# Designing a nanobody against a winged helix family transcriptional regulator

Target, a winged helix family transcriptional regulator from Actinomycetes: MIKVQEISIDPSTRRAWRAGEEITLSRKEFDLVHALITRAGDIVTRDELMREVWHTSFWTSSKTIDVHLGWVRRKLGDDSRRPHLITTIRGKGLRFEKSSPAA

Starting nanobody, numbered sequentially along the chain: QVQLQESGGGLVQAGGSLRLSCAASRSDFRIVLANWYRQPPGMQRELVATIDDSGVTEYADSVKGRFTISRDRARNTVYLQMNSLKPEDTGVYYCNALLFDLAEDDADLYWGQGTQVTVSS

Folding the sequences together gives this model.
């Protein structure tokens, strides 16, 4: 069980919760969240995400990350304009935040 | 079981045109993001064009103004219109797409088997 802020995941069962309420993530949505939340506070590069989640080479377009991020944010309740969970670091990658910037 | 099926390749003289098609083989899969790549002889694959679900397109500098990517949502098909073809456009063209499985509520990337484009002088 991994918990950061209001999000919990269980990698052994592939289950996820938002503030104690279970949520359904697709296979790639779960893998994306898992790759980020296990490294909460650190930037995970787009190349790392493409290799780890989609098992593909650096020359492959990483736009699938942006498509999935949109779906993930909706399911996690993360505002795409002012996110508190997953931050896009332009030119570098994504970061799952350890704590909300402001209550 | 779902496949991407490319067509429209062939031999054409420099300055000519070709239109490539890429269709998802099953109607219960929807194209959410599509890319065309090409592999010139003896080289690695390179991205040529991209179209997303909202219709936003991007192109490699080498094909801007000559190639147009488009989609037909009803036919679940993506096209690459290639005009003013040059010998350096020769290669195998591959469709790559993020397909959403409507039955499983899941998406993944798929590749077509490729279609040969040969541009003669």
């Amino acid at each position: 069980m991994i918990k950061v802020q209001e999000i919990s995941i269980d990698p052994s069962t592939r289950r996820a919760w938002r503030a104690g309420e279970e949520i359904t993530l697709s296979r790639k949505e779960f893998d994306l969240v898992h790759a980020l939340i296990t490294r909460a506070g650190d930037i995970v590069t787009r190349d790392e995400l493409m290799r780890e989640v989609w098992h593909t080479s650096f020359w492959t377009s990483s736009k699938t990350i942006d498509v999935h991020l949109g779906w993930v944010r909706r399911k996690l309740g993360d505002d795409s304009r002012r996110p508190h969970l997953i931050t896009t670091i332009r030119g570098k990658g994504l970061r799952f935040e350890k704590s909300s910037p402001a209550a | 079981q779902v496949q991407l099926q490319e067509s429209g390749g062939g031999l054409v003289q420099a300055g000519g045109s070709l239109r490539l098609s890429c269709a998802a083989s099953r109607s219960d899969f929807r194209i959410v993001l599509a890319n065309w790549y090409r592999q010139p002889p003896g080289m690695q694959r390179e991205l040529v064009a991209t179209i997303d679900d909202s219709g936003v397109t991007e192109y490699a500098d080498s094909v801007k103004g000559r190639f147009t990517i488009s989609r037909d949502r009803a036919r679940n098909t993506v096209y690459l219109q290639m005009n003013s073809l040059k010998p350096e456009d020769t290669g195998v063209y591959y469709c790559n797409a993020l397909l959403f499985d409507l039955a499983e509520d899941d998406a993944d990337l798929y590749w077509g088997q490729g279609t040969q484009v040969t541009v003669s002088s």

All structures and binding outcomes here come from computer prediction, not from laboratory measurement.

## Trial 1: N35→Q + L102→Y + L109→I

Problem: Assess whether these swaps damage predicted binding relative to the template, the best design so far (here, the starting nanobody).

Solution: They don't; predicted binding improves, and this becomes the template. In CDR1, N35 only grazes target S61, while the longer Q35 hydrogen-bonds to it. In CDR3, I109 rests on target W54 and T64 as leucine did, and neither residue at 102 makes lasting contact. Binder D106 also gains hydrogen bonds to target S26 and the R27 and K28 backbone, though binder L33 loses target T64 and binder Y37 loses target W59. No swap can be credited alone.

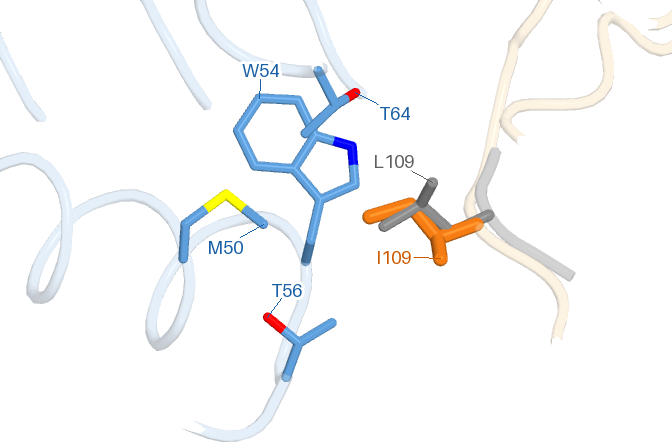
L109→I beside target M50, W54, T56 and T64, with the old side chain gray, the new one orange and target residues blue. These views use one predicted model apiece and draw its polar contacts as dashes; the discussion ignores those that don't recur across predictions.

## Trial 2: E58→I + D105→N + D106→N

Problem: Would these swaps be predicted to mature affinity?

Solution: No, predicted affinity erodes, and the template stays. In CDR2, I58 cannot make E58's salt bridge with target K63. In CDR3, N106 keeps the backbone hydrogen bonds to target R27 and K28 but loses both salt bridges, while position 105 still only brushes target S26. Removing negative charge opposite these basic residues is a plausible cause.

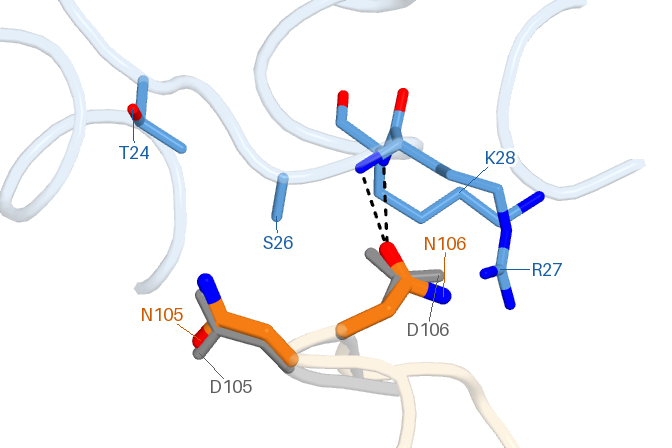
D105→N and D106→N near target T24, S26, R27 and K28.

## Trial 3: L33→Y

Problem: Is L33→Y predicted to strengthen or weaken binding?

Solution: It is predicted to strengthen it, and becomes the template. In CDR1, leucine touches only target K63. Tyrosine lies across the helical residues K63, T64 and V67 and hydrogen-bonds to the T64 backbone. This broader fit apparently outweighs the lost salt bridges from binder E58 to target K63 and binder D106 to target K28.

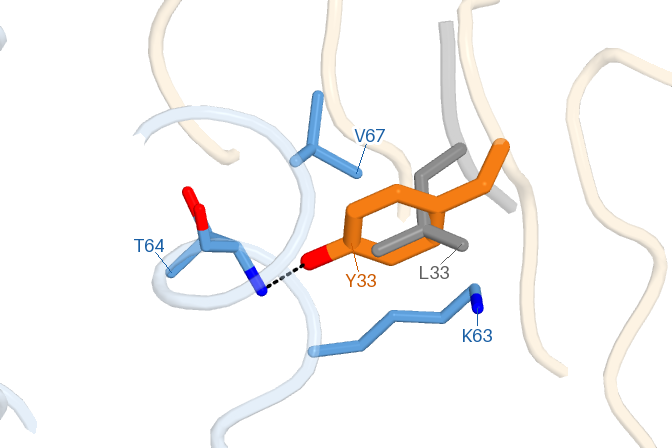
L33→Y with target K63, T64 and V67.

## Trial 4: D106→H

Problem: Is the D106→H version a better predicted binder than the template?

Solution: No, they are on par, so the template stays. Histidine sits against target S26 and R27 as aspartate does, but hydrogen-bonds to R27 instead of S26. Binder E104 gains a salt bridge with R27, and the binder's A107 backbone bonds to target H68. These gains may offset the change, so a charge at 106 seems dispensable in this template.

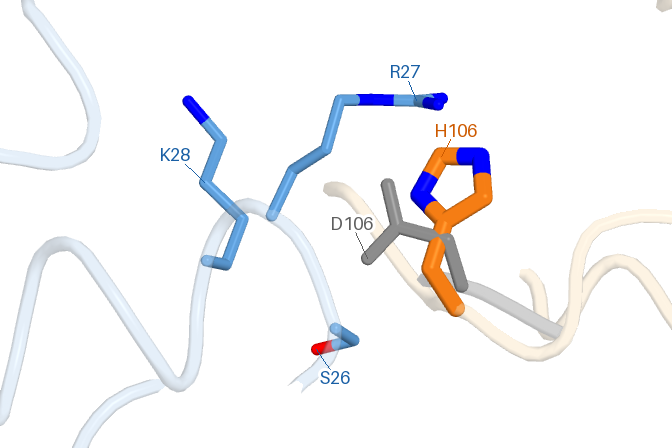
D106→H with target S26, R27 and K28.

## Trial 5: Y33→D

Problem: Give a verdict on Y33→D: tighter, looser or the same predicted binding?

Solution: Much looser, with no reliable placement on the target, so the swap is dropped. Aspartate is short and charged, and probably cannot replace the ring covering target K63, T64 and V67, even with a lysine nearby.

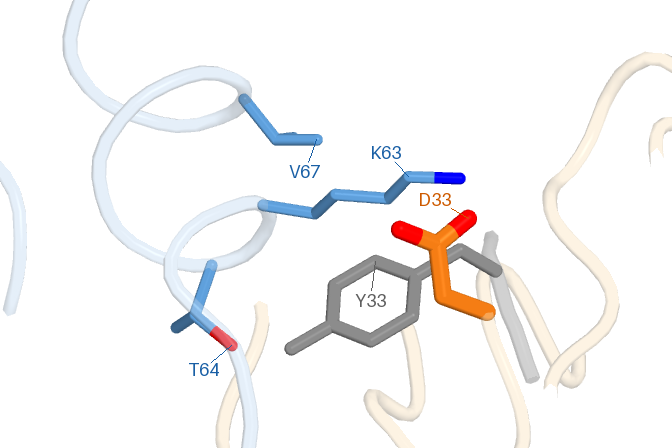
Y33→D with target K63, T64 and V67.

## Trial 6: V32→I + L98→F + D108→T

Problem: Do these swaps undermine what the template is predicted to do well?

Solution: Yes, severely; the modelled complex becomes uncertain, and none is kept. In the template, V32 in CDR1 touches target W71, while in CDR3, L98 meets target V67 and H68 and D108 meets target K28. Larger side chains may crowd the helix, and threonine removes a charge beside K28, but these effects cannot be separated.

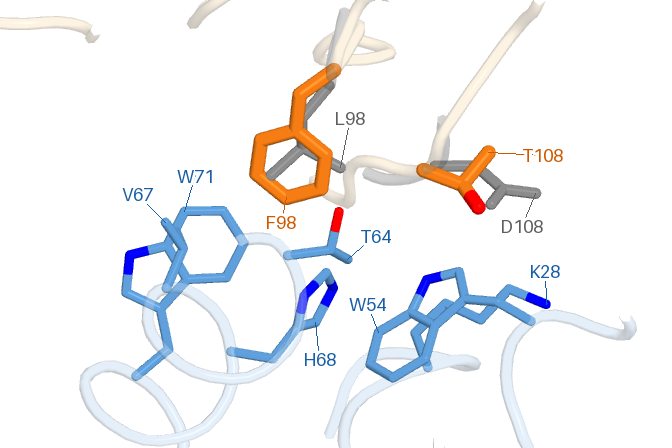
L98→F and D108→T with target K28, W54, T64, V67, H68 and W71.

## Trial 7: I109→W

Problem: Assess whether I109→W damages predicted binding.

Solution: It does, badly, and isoleucine stays. I109 nestles among target W54, T56 and T64, whereas the tryptophan variant has no dependable modelled fit. Since leucine also fits here, the double ring is probably too bulky.

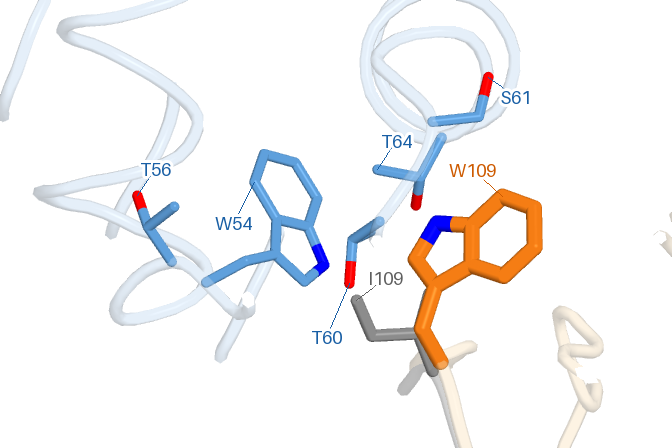
I109→W with target W54, T56, T60, S61 and T64.

## Trial 8: L98→N + I109→L

Problem: Would this pair count as affinity-maturing in the prediction?

Solution: No, predicted affinity falls sharply, and both are dropped. N98 trades leucine's packing on target V67 and H68 for a hydrogen bond to target T64. L109 keeps target W54 and T64 but loses T56. Because the starting nanobody accommodates L109, the lost nonpolar contact at 98 is the likelier cause, though it is not isolated.

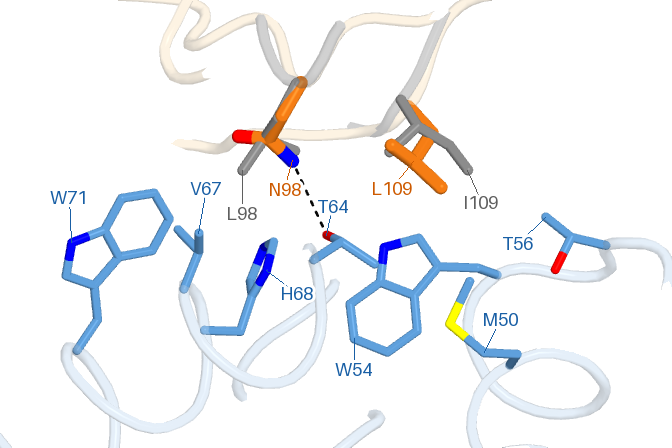
L98→N and I109→L with target M50, W54, T56, T64, V67, H68 and W71.

## Trial 9: D52→E + L98→F + A107→S

Problem: Is this variant predicted to strengthen or weaken binding?

Solution: It is predicted to weaken it greatly, with no trustworthy arrangement, and is discarded. In the template, D52 in CDR2 hardly reaches target K63, and A107 in CDR3 leans on target W71. L98→F recurs from trial 6, hinting that a ring fits poorly against target V67 and H68, but a polar serine beside W71 could also contribute.

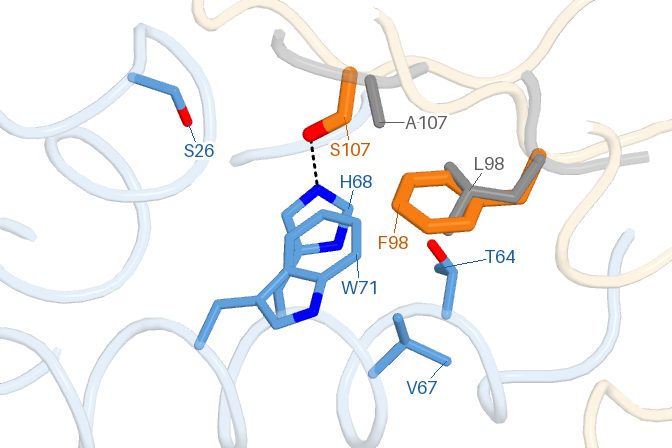
L98→F and A107→S with target S26, T64, V67, H68 and W71.

## Trial 10: V32→I + D106→R + D108→L

Problem: Does this version make a better predicted binder than the template?

Solution: No, a far poorer one that cannot be placed reliably, so the template stays. D106 and D108 normally lie by target R27 and K28. Adding a positive charge while removing both acids plausibly repels that patch. I32 may also disturb valine's fit on target W71.

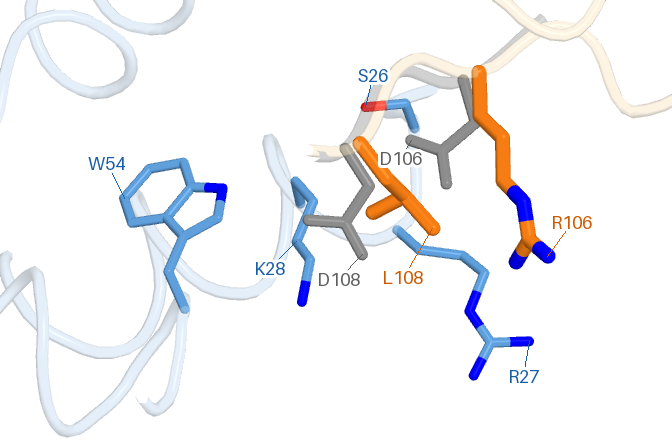
D106→R and D108→L, with the variant laid onto the earlier design's pose, near target S26, R27, K28 and W54.

## Trial 11: L98→H + D106→Y

Problem: What is the predicted verdict on this pair: tighter, looser or the same?

Solution: Far looser, with the binding geometry unresolved, and neither is kept. H98 brings a polar ring to leucine's place against target V67 and H68. Y106 adds bulk where aspartate hydrogen-bonds to target S26. Either could be responsible.

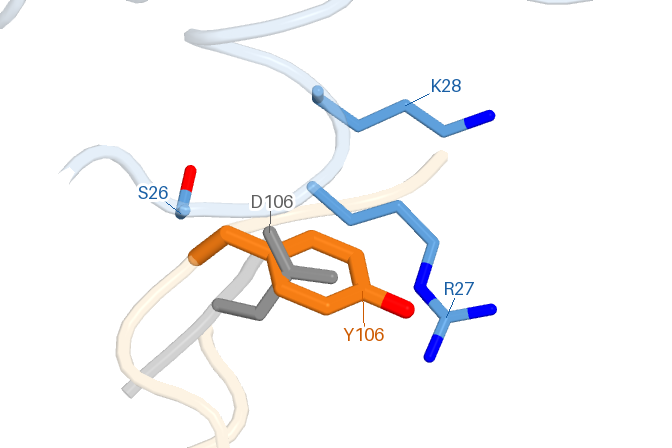
D106→Y with target S26, R27 and K28.

## Trial 12: Y33→Q + L98→V + A107→Y

Problem: Do these swaps undercut the template's predicted binding?

Solution: Yes, heavily; no credible complex emerges, and they are dropped. Q33 removes the ring over target K63, T64 and V67, V98 shortens the side chain facing target V67 and H68, and Y107 puts a large ring where alanine meets target W71. Changing all three probably spoils the fit along this helix.

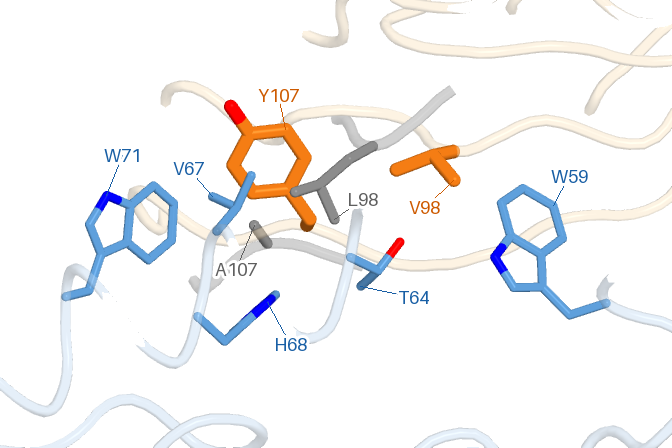
L98→V and A107→Y with target W59, T64, V67, H68 and W71.

## Trial 13: F100→R + E104→D

Problem: Assess whether this pair harms predicted binding.

Solution: It doesn't; predicted binding improves, making this the template. In CDR3, F100 only skims target W71, whereas R100 lies against it, as arginine often does with aromatic rings. E104 has no lasting contact, but D104 forms a salt bridge with target R27. Binder D106 regains its salt bridge with target K28 while leaving S26, and binder I109 loses target T56. Either swap or both may drive the gain.

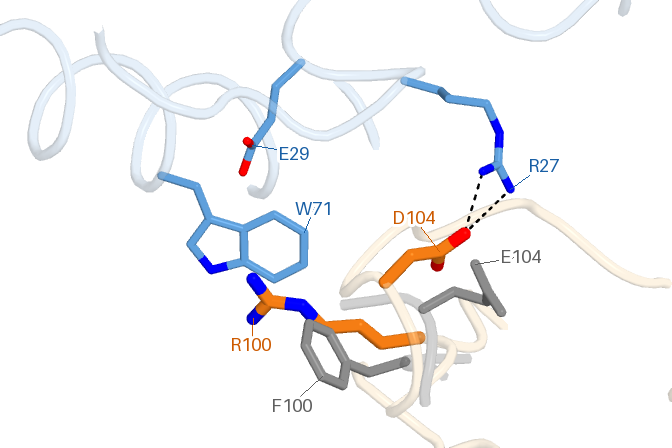
F100→R and E104→D with target R27, E29 and W71.

## Trial 14: Q35→I

Problem: Would Q35→I be expected to mature affinity?

Solution: No, predicted affinity stays flat, and glutamine is retained. Isoleucine loses the hydrogen bond to target S61, suggesting that bond is not essential. Framework W111 trades packing on target W59 for a hydrogen bond to target T60, which may compensate.

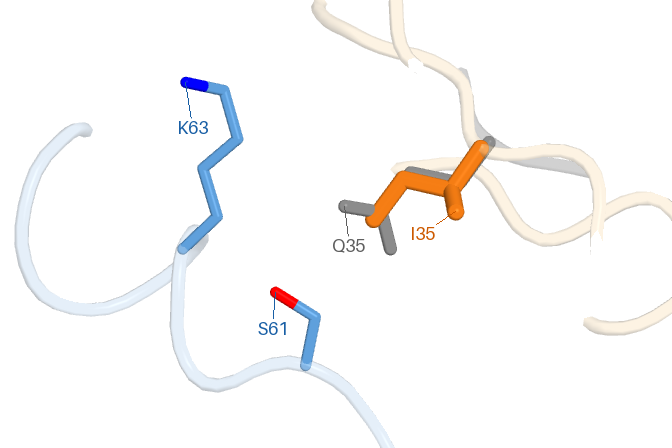
Q35→I with target S61 and K63.

## Trial 15: Y33→F + D106→N

Problem: Is this pair predicted to strengthen or weaken binding?

Solution: It is predicted to weaken it greatly, so the template stands. F33 still covers target K63, T64 and V67 but, lacking a hydroxyl, loses the T64 backbone hydrogen bond. N106 merely touches target S26, giving up the salt bridges and backbone bonds to R27 and K28. Binder D104 and D108 lose their salt bridges to this patch too. Both sets of losses may matter.

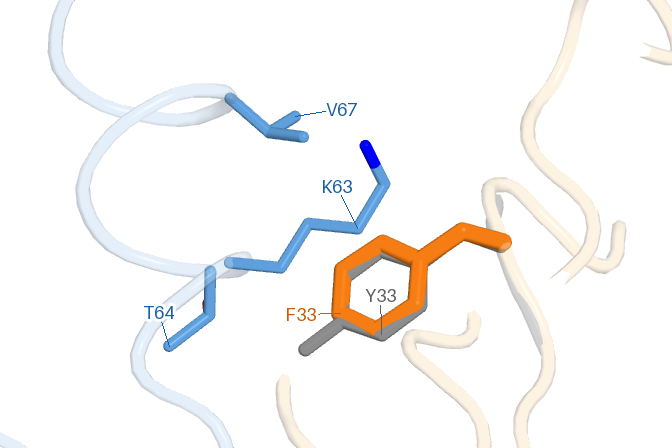
Y33→F with target K63, T64 and V67.

## Trial 16: Y33→H + R100→W

Problem: Is this version predicted to bind better than the template?

Solution: No, it is a much poorer predicted binder and is set aside. H33 reaches only target K63, losing T64, V67 and the backbone bond, while W100 keeps contact with target W71. Binder D52 gains a salt bridge with K63, but binder Q35 loses its bond to target S61. The shrunken contact at 33 is the likelier culprit, though W100 may share the blame.

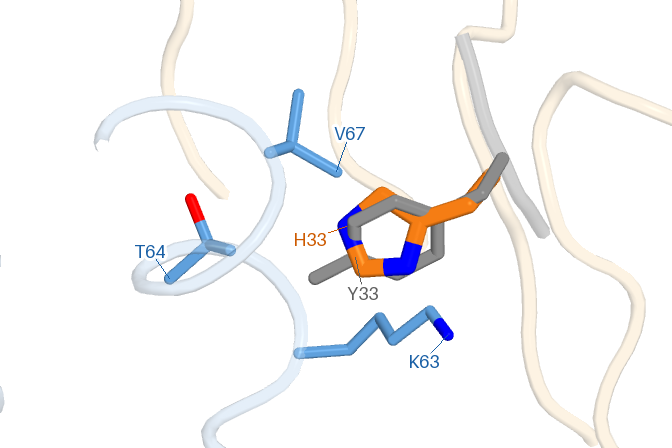
Y33→H with target K63, T64 and V67.

## Trial 17: V32→D + D106→Y

Problem: Give the predicted verdict on these swaps: tighter, looser or the same?

Solution: Much looser, without a dependable structure, and neither carries forward. D32 puts a charge where valine meets the ring of target W71. Y106 removes the acid that pairs with target R27 and K28. Both are plausible mismatches.

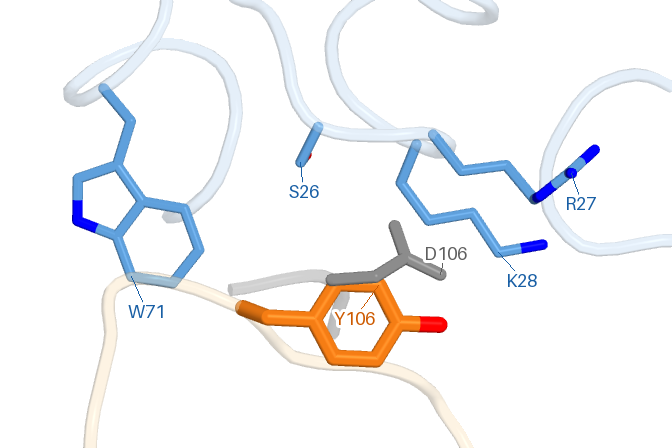
D106→Y with target S26, R27, K28 and W71.

## Trial 18: D106→E + A107→Q

Problem: Does this pair undermine the template's predicted hold on the target?

Solution: Yes, drastically; its position on the target becomes uncertain, and the template stays. E106 keeps the charge, but its extra length may upset aspartate's bonds to target R27 and K28. Q107 may equally be too large for alanine's place against target W71.

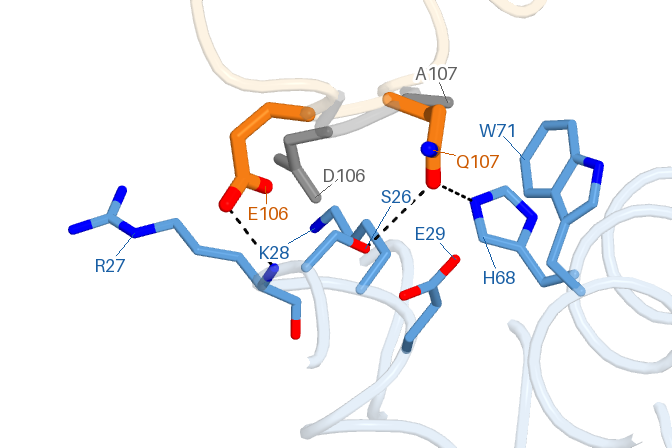
D106→E and A107→Q with target S26, R27, K28, E29, H68 and W71.

## The best design and what the target wants

The best design comes from trial 13 and carries L33→Y + N35→Q + F100→R + L102→Y + E104→D + L109→I. Its interface is modelled with confidence, and its predicted binding is far better than the starting nanobody's.

Final sequence: QVQLQESGGGLVQAGGSLRLSCAASRSDFRIVYAQWYRQPPGMQRELVATIDDSGVTEYADSVKGRFTISRDRARNTVYLQMNSLKPEDTGVYYCNALLRDYADDDADIYWGQGTQVTVSS

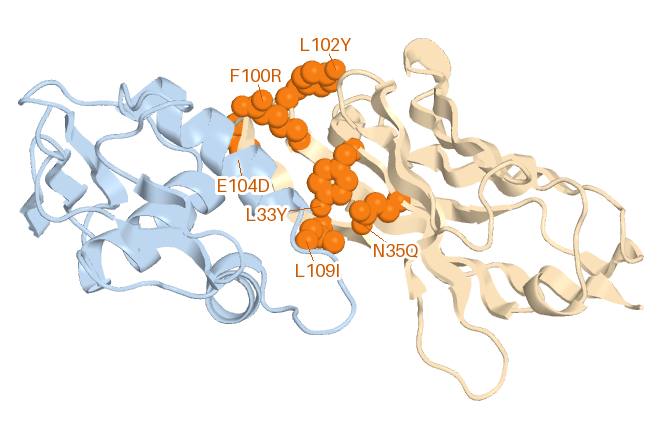
The whole final complex, with the target pale blue, the binder pale orange and side chains that differ from the start as orange spheres.

Along the target helix from K63 to W71, the predictions favor close packing. Tyrosine at binder position 33 has the clearest support, offering both a ring and a hydrogen bond. Leucine at 98 covers target V67 and H68, and small V32 and A107 join R100 against target W71. Every variant changing 32, 98 or 107 fares far worse, though always alongside other swaps.

At target R27 and K28, the predictions favor aspartates at binder positions 104, 106 and 108, although histidine at 106 is tolerated in an earlier template. Binder position 109 suits a medium-sized aliphatic side chain against target W54 and T64. Framework Y37, R45 and W111 hold the target's W59 to S61 loop, while position 35 accepts glutamine or isoleucine.

The predictions argue against aspartate at 33 and tryptophan at 109 and, less directly, against replacing L98, enlarging A107 or stripping negative charge from opposite the target's basic patch.